The target is a 3-hydroxyacyl-[acyl-carrier-protein] dehydratase from Micrococcaceae, an enzyme of bacterial fatty acid synthesis. Its site combines a largely nonpolar patch of strand and helix with surrounding loops, several of them acidic.

Target sequence: MSTTLQAGDILSRLPHRHPMVLLDRVEDLNYGKSATGIKNITISDPVLQGHFPNNPVYPGVYMIEASAQLCGLLLGSPAGEDGPVLGYLASVRKFKFVTPVHPGDVLNIQARAGVSHANLADFSVDIKVSGKIVASGSLALARIDPDPST

Starting nanobody: QVQLVESGGGLVQAGGSLRLSCAVSGRTSSIYAVGWFRQAPGKEREFVATIRWSGGRTLYADSVKGRFTISRDTAKNMVFLQMNSLKIEDTALYYCAVLTNVLAPDRRDEESYNYWGQGTQVTVSS

Here is the predicted structure of the unmutated complex.
Amino acid sequence: MSTTLQAGDILSRLPHRHPMVLLDRVEDLNYGKSATGIKNITISDPVLQGHFPNNPVYPGVYMIEASAQLCGLLLGSPAGEDGPVLGYLASVRKFKFVTPVHPGDVLNIQARAGVSHANLADFSVDIKVSGKIVASGSLALARIDPDPST
Amino acid sequence: QVQLVESGGGLVQAGGSLRLSCAVSGRTSSIYAVGWFRQAPGKEREFVATIRWSGGRTLYADSVKGRFTISRDTAKNMVFLQMNSLKIEDTALYYCAVLTNVLAPDRRDEESYNYWGQGTQVTVSS
Repeated sequence: MSTTLQAGDILSRLPHRHPMVLLDRVEDLNYGKSATGIKNITISDPVLQGHFPNNPVYPGVYMIEASAQLCGLLLGSPAGEDGPVLGYLASVRKFKFVTPVHPGDVLNIQARAGVSHANLADFSVDIKVSGKIVASGSLALARIDPDPST
Repeated sequence: QVQLVESGGGLVQAGGSLRLSCAVSGRTSSIYAVGWFRQAPGKEREFVATIRWSGGRTLYADSVKGRFTISRDTAKNMVFLQMNSLKIEDTALYYCAVLTNVLAPDRRDEESYNYWGQGTQVTVSS
């Protein structure tokens, strides 16, 4: 049975906070393998005030960031006992934005882990709205420990 | 291809201290974390402690928390387990192990570890 993370669970596992925390829910979380991220695009989202006035379109770069946060959760542990996941975005490759995303859309972000070595992991990402691809690409994360007192 | 050699085991009285060492050689650039596990006679191998190679974040089994300290020297590719306030129940064969994959879901799970040493015996007497 796959794990579901509610917003509170996400906040306990990622260091991101408003306005940078982007995921509303995670479904089908298989640590180290795959996950689905859910992001509701609402007219109240502050980014839509500036992107663009009178023509709200969710920015592609925010879709990349939401995808990176989801991939960061794949580096975590089931109980979250290994501390919050701090992953730096090491690369973004071949991201394509096929269809504009508007208020009222729900992003279904599907992430799959690829190769990994030491603290670095690759991921592939497909983003759908109503079952149709709106964006896709690949990214790599490096897990970095915070500056520790130990 | 990573090789691990444990040392520092021996006989010690209850309440005493012992320091285990683990020398890691071979493809040391692949190290993500190093752990200590132990196996008492007739029992399953159990997690003791683990340390991430980068940044040094540690996890401990509840049975050893406050008594054991894991540490590492990344320049020398060495990992240590300082064992204080030893109990008879700590008697076991102690193994070090290397985890090479950031995607492993739980560093406390022995199945996450890719390479293992031969073990060093620790015997705690009354």

Numbering is sequential along each chain and follows no antibody scheme. All structures and outcomes here were computed, so every statement about binding is a prediction.

At the start, the binder's CDR3 reached into the nonpolar patch, CDR1 lay beside the target's Ala118 and Asn119, and CDR2 faced its Asp82 and Asp145. Each round mutated the current lead, initially this nanobody, and was compared with it.

## Round 1: Arg27 and Arg52

With proline in place of Arg27 and glycine in place of Arg52, the binder was predicted to grip the target worse. Arg27 had only brushed the target's His117, while Arg52 had formed salt bridges with its Asp82 and Asp145 and packed against the latter. The variant had no reliable pose. Emptying position 52 may have hurt, but so may a proline constraining CDR1.

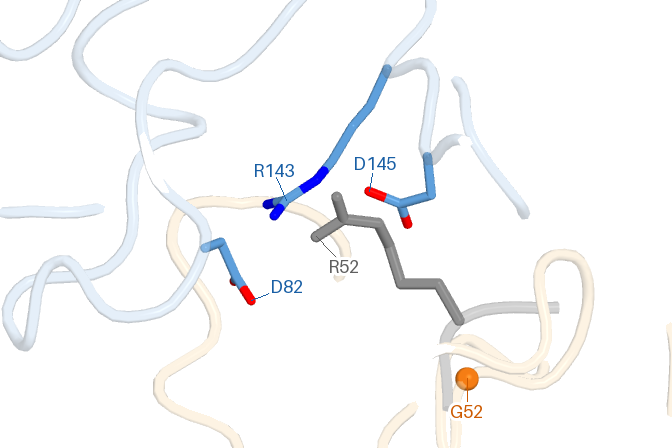
Glycine in place of Arg52 near the target's Asp82, Arg143 and Asp145, with the old side chain gray, the new residue orange and the target's residues blue. Each close-up shows one of several predicted models, with close polar atoms joined by dashes; the text follows the consensus of the predictions, so the two can differ.

## Round 2: Ser29 and Arg107

Given arginine in place of Ser29 and glycine in place of Arg107, the model expected greatly diminished binding and could not place the binder with confidence. Ser29 had grazed the target's His117 and Ala118, and Arg107 had formed a salt bridge with its Asp82. Either crowding at 29 or the missing side chain at 107 could have been responsible.

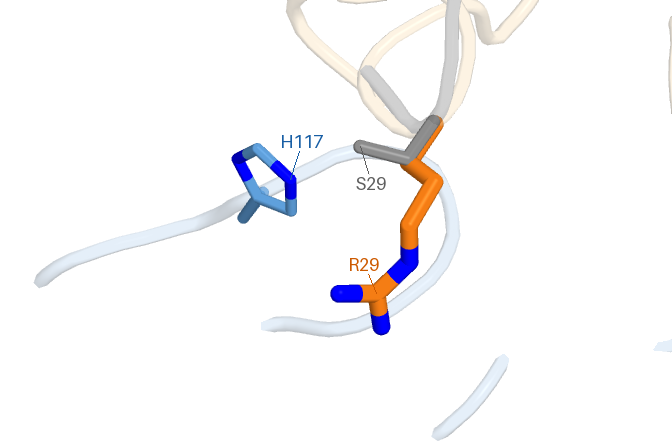
Arginine in place of Ser29 near the target's His117, with the variant laid onto the earlier design's pose.

## Round 3: Arg107

Tryptophan went in place of Arg107, and predicted affinity fell. No dependable pose emerged. The arginine had reached the target's acidic Asp82, and a rigid, neutral ring was probably a poor substitute for a flexible, positive side chain there.

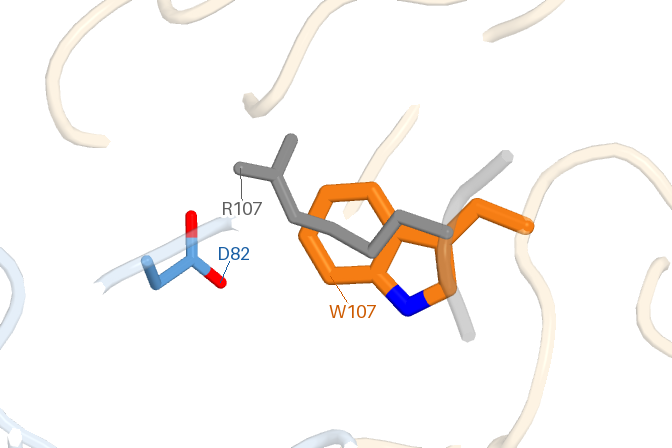
Tryptophan in place of Arg107, beside the target's Asp82.

## Round 4: Leu103

With valine in place of Leu103, the modelled grip was far worse, and the pose became uncertain. Leu103 had nestled among the target's Gly32, Leu75, Ala113, Ser116, Ala121 and Phe123. Valine is also hydrophobic, but it is shorter and branches next to the backbone, so it likely could not fill that pocket.

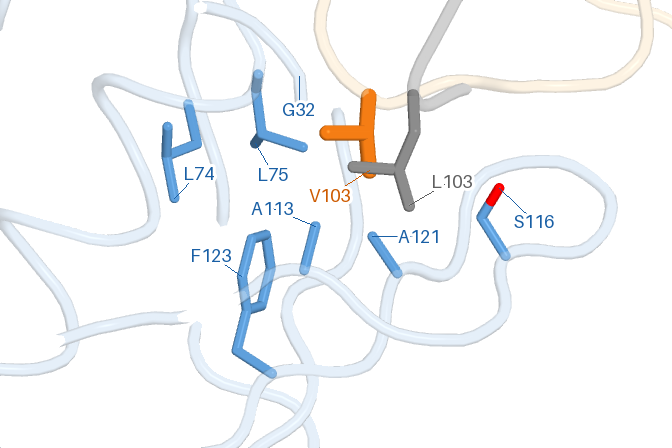
Valine in place of Leu103, among target residues including Leu75, Ala113, Ala121 and Phe123.

## Round 5: Gly56 and Val102

Given serine in place of Gly56 and asparagine in place of Val102, expected binding was much diminished, with no trustworthy pose. Gly56 had hardly touched the target's Asp145. Val102 had packed against the target's Leu75, Asn119, Leu120 and Arg143 and made a backbone hydrogen bond with Ala118. A polar amide in that snug spot was the likelier culprit, though neither mutation was tested alone.

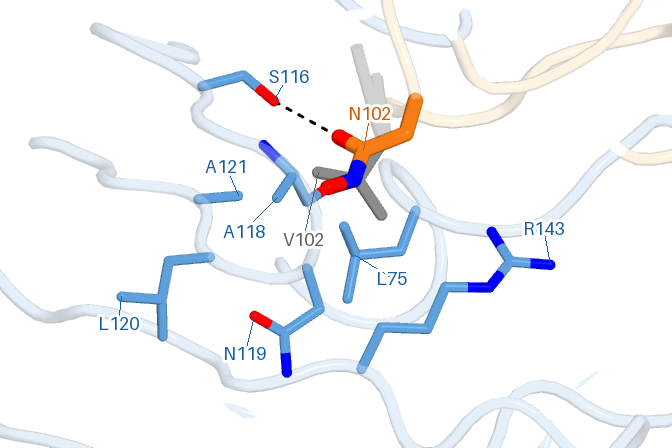
Asparagine in place of Val102, near the target's Leu75, Ala118, Asn119, Leu120 and Arg143.

## Round 6: Ser30, Ser54 and Asp106

The binder took alanine in place of Ser30, valine in place of Ser54 and tyrosine in place of Asp106, and its predicted affinity rose. Ala30 skimmed the target's His117 and Ala118 as the serine had. Val54 added light contact with the target's Asn119 and Ile144 to that with Asp145. Where Asp106 had lacked a steady partner, Tyr106 packed on the target's Pro78.

Aromatic rings sit well against proline, and shedding a negative charge near acidic loops may also have helped, but the credit could not be divided. All three mutations entered the current lead.

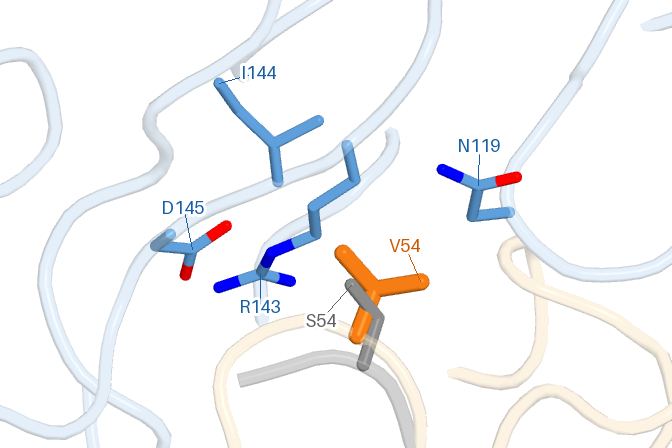
Valine in place of Ser54, near the target's Asn119, Arg143, Ile144 and Asp145.

## Round 7: Ile31 and Pro105

With valine in place of Ile31 and lysine in place of Pro105, the binder was predicted to grip far worse. Ile31 had been just within reach of the target's Ala118, and Pro105 had rested on its Tyr31. The model settled on no pose, leaving the two effects entangled.

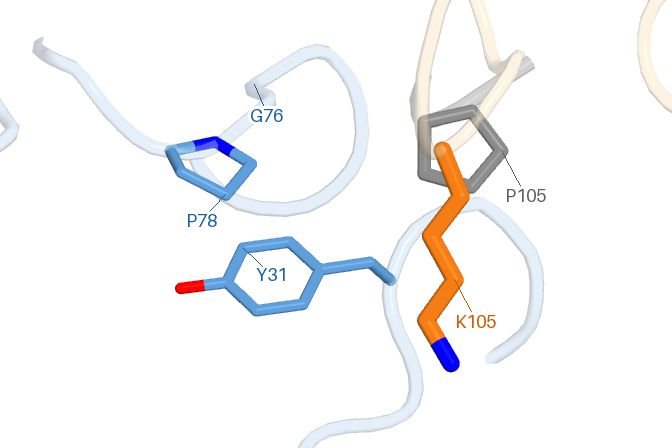
Lysine in place of Pro105, near the target's Tyr31, Gly76 and Pro78.

## Round 8: Pro105

Given only lysine in place of Pro105, the model expected sharply diminished binding and again found no convincing pose. This mutation was therefore enough by itself to cause a large loss. Besides meeting the target's Tyr31, proline restricts the backbone, and it may have held CDR3 in a shape that flexible lysine could not maintain.

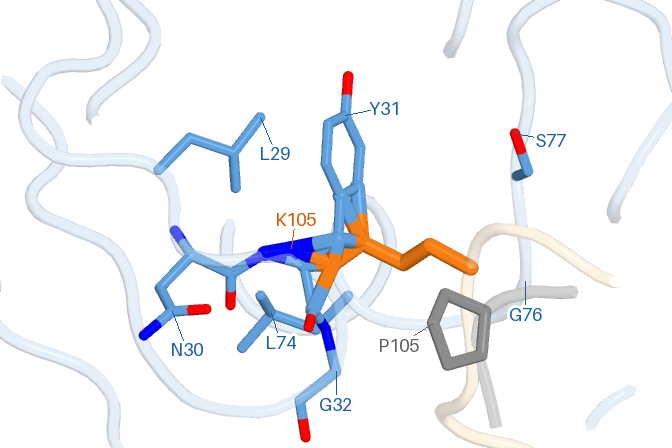
Lysine in place of Pro105, with target residues including Tyr31, Gly32, Gly76 and Ser77.

## Round 9: Arg108

Leucine went in place of Arg108, and computed affinity fell steeply. Arg108 had both packed against the target's Glu81 and formed a salt bridge with it. Leucine offers nonpolar bulk but cannot pair with a carboxylate, which may be why the binder lost its well-defined position.

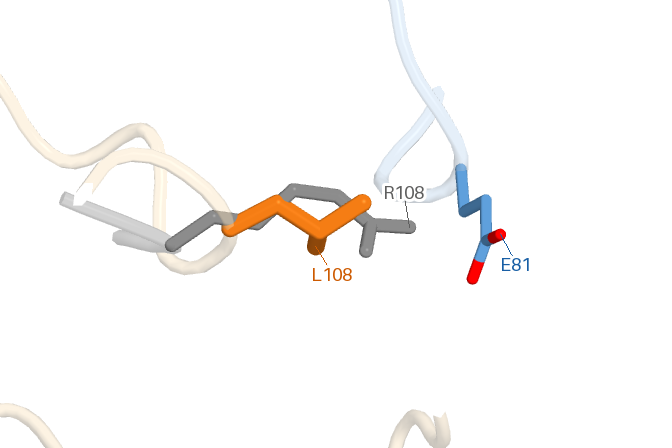
Leucine in place of Arg108, beside the target's Glu81.

## Round 10: Arg108

With asparagine in place of Arg108, the predicted grip was far worse and the pose unresolved. Asparagine can donate hydrogen bonds, but it is short and neutral. Together with the leucine result, this suggested that pairing with the target's Glu81 took arginine's charge, its reach or both.

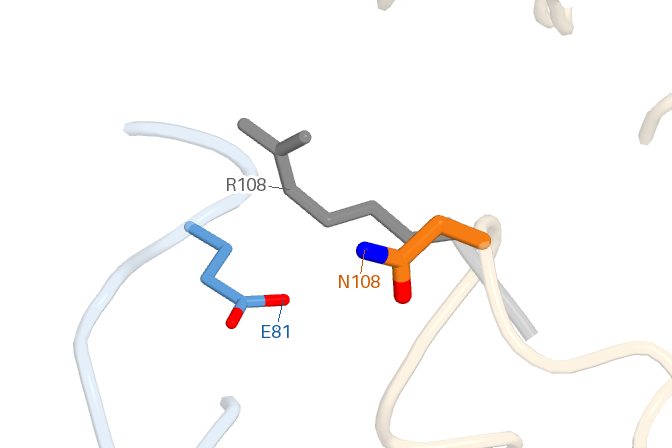
Asparagine in place of Arg108, beside the target's Glu81.

## Round 11: Leu59

Given methionine in place of Leu59, expected binding was essentially unaltered. In the current lead, Leu59 made only glancing contact with the target's Glu81 and Asp82, whereas methionine packed against both. Nonpolar contact with charged residues apparently added little, and the leucine stayed.

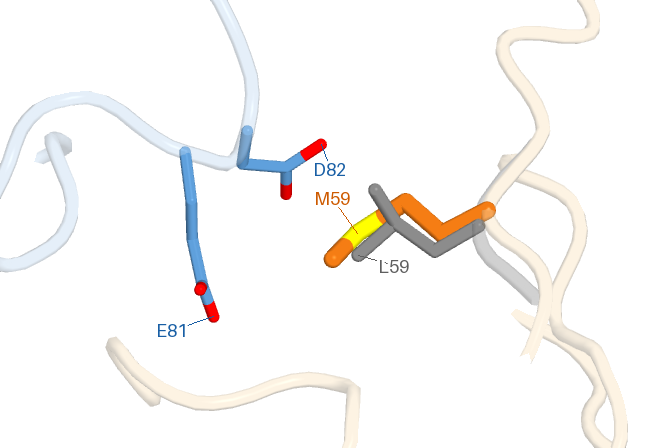
Methionine in place of Leu59, near the target's Glu81 and Asp82.

## Round 12: Gly55 and Arg107

The binder received aspartate in place of Gly55 and serine in place of Arg107, and its modelled affinity dropped sharply. No firm pose was found. Gly55 had grazed the target's Asp145, and Arg107 had paired with its Asp82. Both mutations made the binder more negative opposite acidic loops, so either could have hurt.

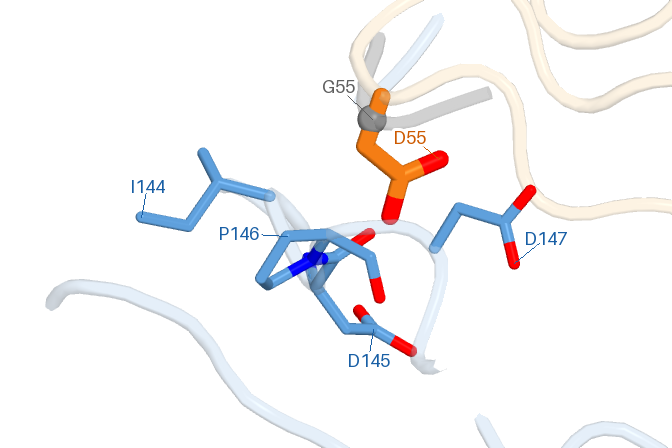
Aspartate in place of Gly55 near the target's Ile144, Asp145, Pro146 and Asp147, with the variant laid onto the earlier design's pose.

## Round 13: Tyr32 and Tyr106

With threonine in place of Tyr32 and leucine in place of Tyr106, the binder was predicted to hold the target far worse and could not be placed reliably. Tyr32 had lain against the target's Ala118 and Asn119, and Tyr106 against its Pro78. Smaller side chains probably covered those surfaces less well, though the cost of each was unknown.

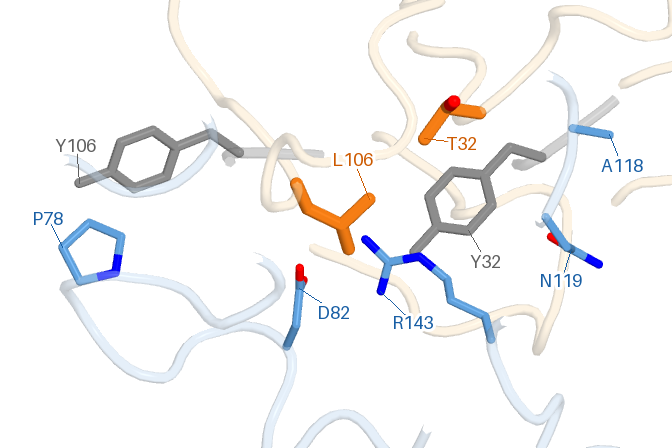
Threonine in place of Tyr32 and leucine in place of Tyr106, with the target's Pro78, Asp82, Ala118, Asn119 and Arg143.

## Round 14: Ser29, Tyr32 and Thr100

Given aspartate in place of Ser29 and isoleucine in place of both Tyr32 and Thr100, the model expected much weaker binding and gave no credible pose. All three had met the target's Ala118: Ser29 faintly, Tyr32 by packing and Thr100 through a backbone hydrogen bond. Losing the Tyr32 ring was a feature shared with round 13, which made it a suspect without proving the case.

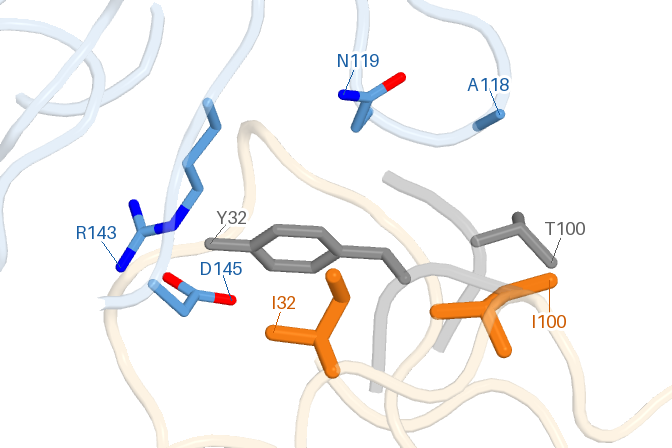
Isoleucine in place of Tyr32 and Thr100, near the target's Ala118, Asn119, Arg143 and Asp145.

## Round 15: Ser29 and Arg107

Aspartate went in place of Ser29 and lysine in place of Arg107, and predicted affinity rose. Where the serine had only brushed the target's His117, Asp29 made hydrogen bonds to it, one involving backbone. The binder's Tyr32 also gained a hydrogen bond to the target's Asp145, as did the backbones of its Val54 and Gly56, while its Arg57 stopped packing on the target's Asp82.

Lys107 gave up the salt bridge with the target's Asp82 and sat near the like-charged Arg143, so its own contacts did not explain the gain. That bridge was evidently dispensable here, although position 107 remained positive. The new hydrogen bonds may have outweighed the losses, and both mutations joined the current lead.

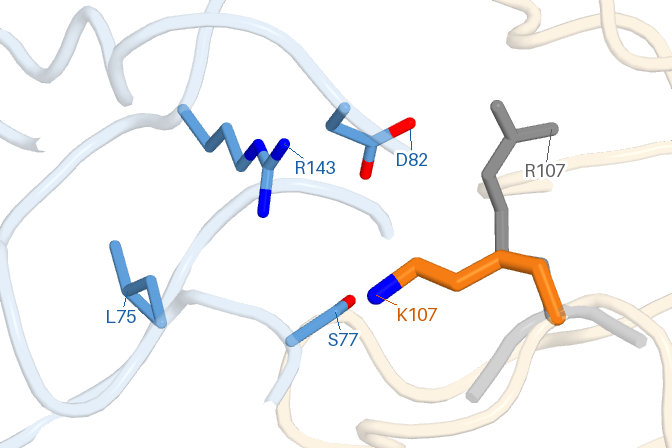
Lysine in place of Arg107, near the target's Leu75, Ser77, Asp82 and Arg143.

## Round 16: Arg52

With phenylalanine in place of Arg52, the modelled grip was better. The ring kept the packing on the target's Asp145, but gave up the salt bridges to Asp82 and Asp145 and removed a positive charge from beside its Arg143. The binder's Arg57 picked up a salt bridge with the target's Asp82, while losing a hydrogen bond to the Pro146 backbone.

Position 52 thus seemed to need bulk more than charge, which also fit the glycine variant of round 1. Phe52 was carried forward.

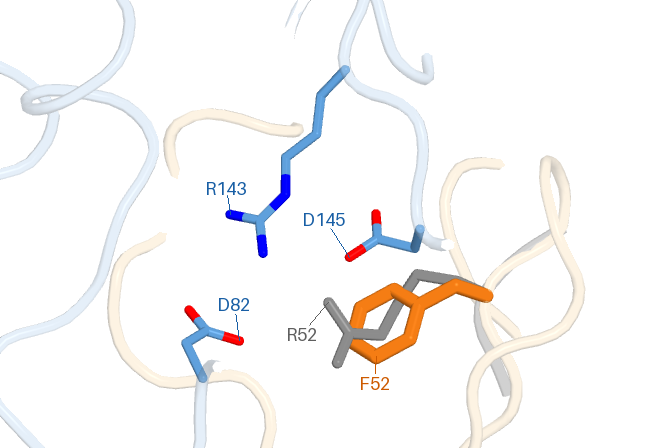
Phenylalanine in place of Arg52, near the target's Asp82, Arg143 and Asp145.

## Round 17: Pro105

Given glycine in place of Pro105, expected binding was greatly diminished. In the current lead, the proline lightly touched the target's Tyr31, Gly76, Ser77 and Pro78, whereas glycine grazed only Ser77. The binder's Asp29 also lost its backbone hydrogen bond to the target's His117. So large a loss from such light contacts, along with the lysine result, suggested that proline mainly served to shape the loop.

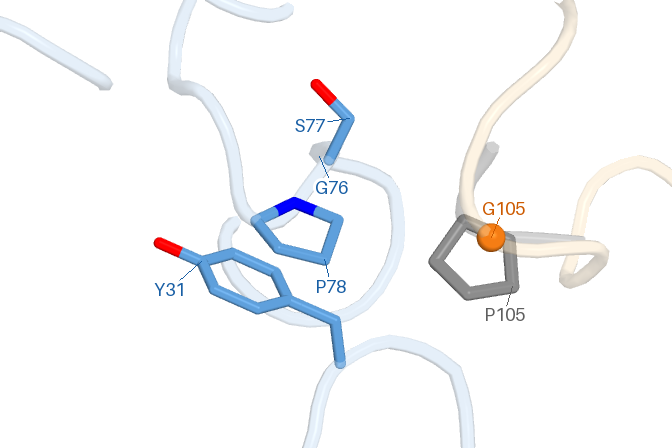
Glycine in place of Pro105, near the target's Tyr31, Gly76, Ser77 and Pro78.

## Round 18: Asp29, Val54 and Leu103

The binder took tyrosine in place of Asp29, arginine in place of Val54 and alanine in place of Leu103, and its predicted affinity fell a long way. Tyr29 lost the hydrogen bonds to the target's His117 and merely brushed Ala118. Arg54 packed on the target's Asn119, giving up the valine's packing on Ile144 and backbone bond with Asp145. Ala103 reached only Gly32 in the target's pocket.

The binder's Gly56 and Val102 also lost their backbone hydrogen bonds, and Val102 came away from the target's Leu75. New contacts between the binder's Arg57 and the target's Asp82 did not compensate. The underfilled pocket echoed round 4, but any of the three mutations could have contributed.

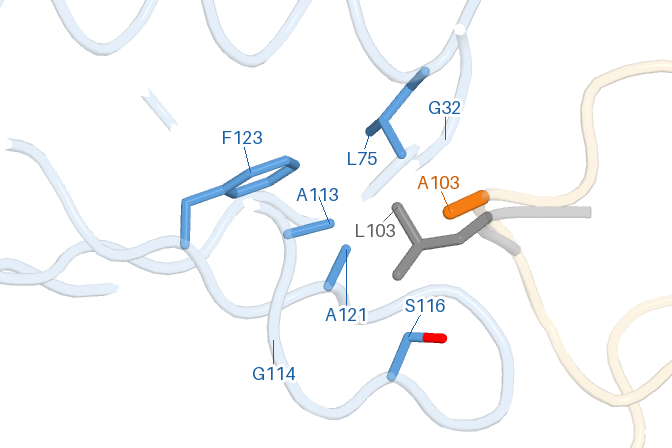
Alanine in place of Leu103, among target residues including Gly32, Leu75, Ala113, Ala121 and Phe123.

## The resulting design

The best design was the lead from round 16, carrying Asp29, Ala30, Phe52, Val54, Tyr106 and Lys107. It was predicted to bind far better than the starting nanobody, with a confidently modelled interface.

Final sequence: QVQLVESGGGLVQAGGSLRLSCAVSGRTDAIYAVGWFRQAPGKEREFVATIFWVGGRTLYADSVKGRFTISRDTAKNMVFLQMNSLKIEDTALYYCAVLTNVLAPYKRDEESYNYWGQGTQVTVSS

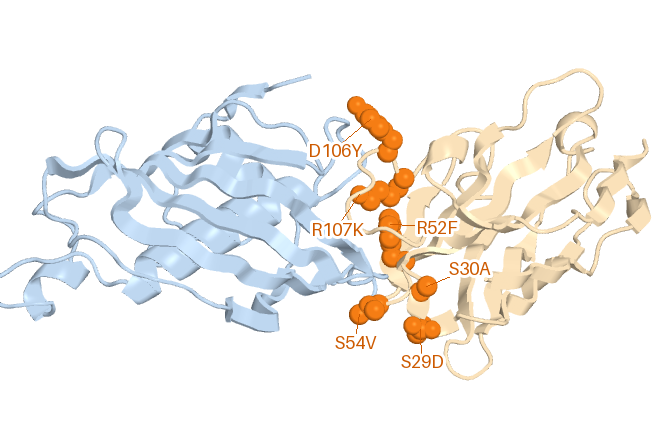
The whole final complex, with the target pale blue, the binder pale orange and side chains that differ from the start as orange spheres.

## What this target wants

The predictions favored a hydrophobic CDR3 anchor, with Leu103 filling the pocket by the target's Ala113, Ala121 and Phe123, Val102 beside it and a rigid Pro105 shaping the loop. They also favored a long, positive side chain at binder position 108 for the target's Glu81, and neutral bulk at 52, close to the target's Arg143.

Less certain, because they were only changed in combination, were the binder's Asp29 bonding to the target's His117, Tyr32 against Ala118 and Asn119, Val54 against Ile144 and Tyr106 against Pro78. Backbone hydrogen bonds completed the modelled interface, from CDR3 to the target's Ala118 and from CDR2 to its Asp145 and Asp147.

The predictions argued against shortening Leu103, replacing Pro105 with a flexible residue, or removing the positive charge at 107 or 108. More tentatively, they disfavored a polar side chain at 102, an acid at 55 and loss of the ring at 32.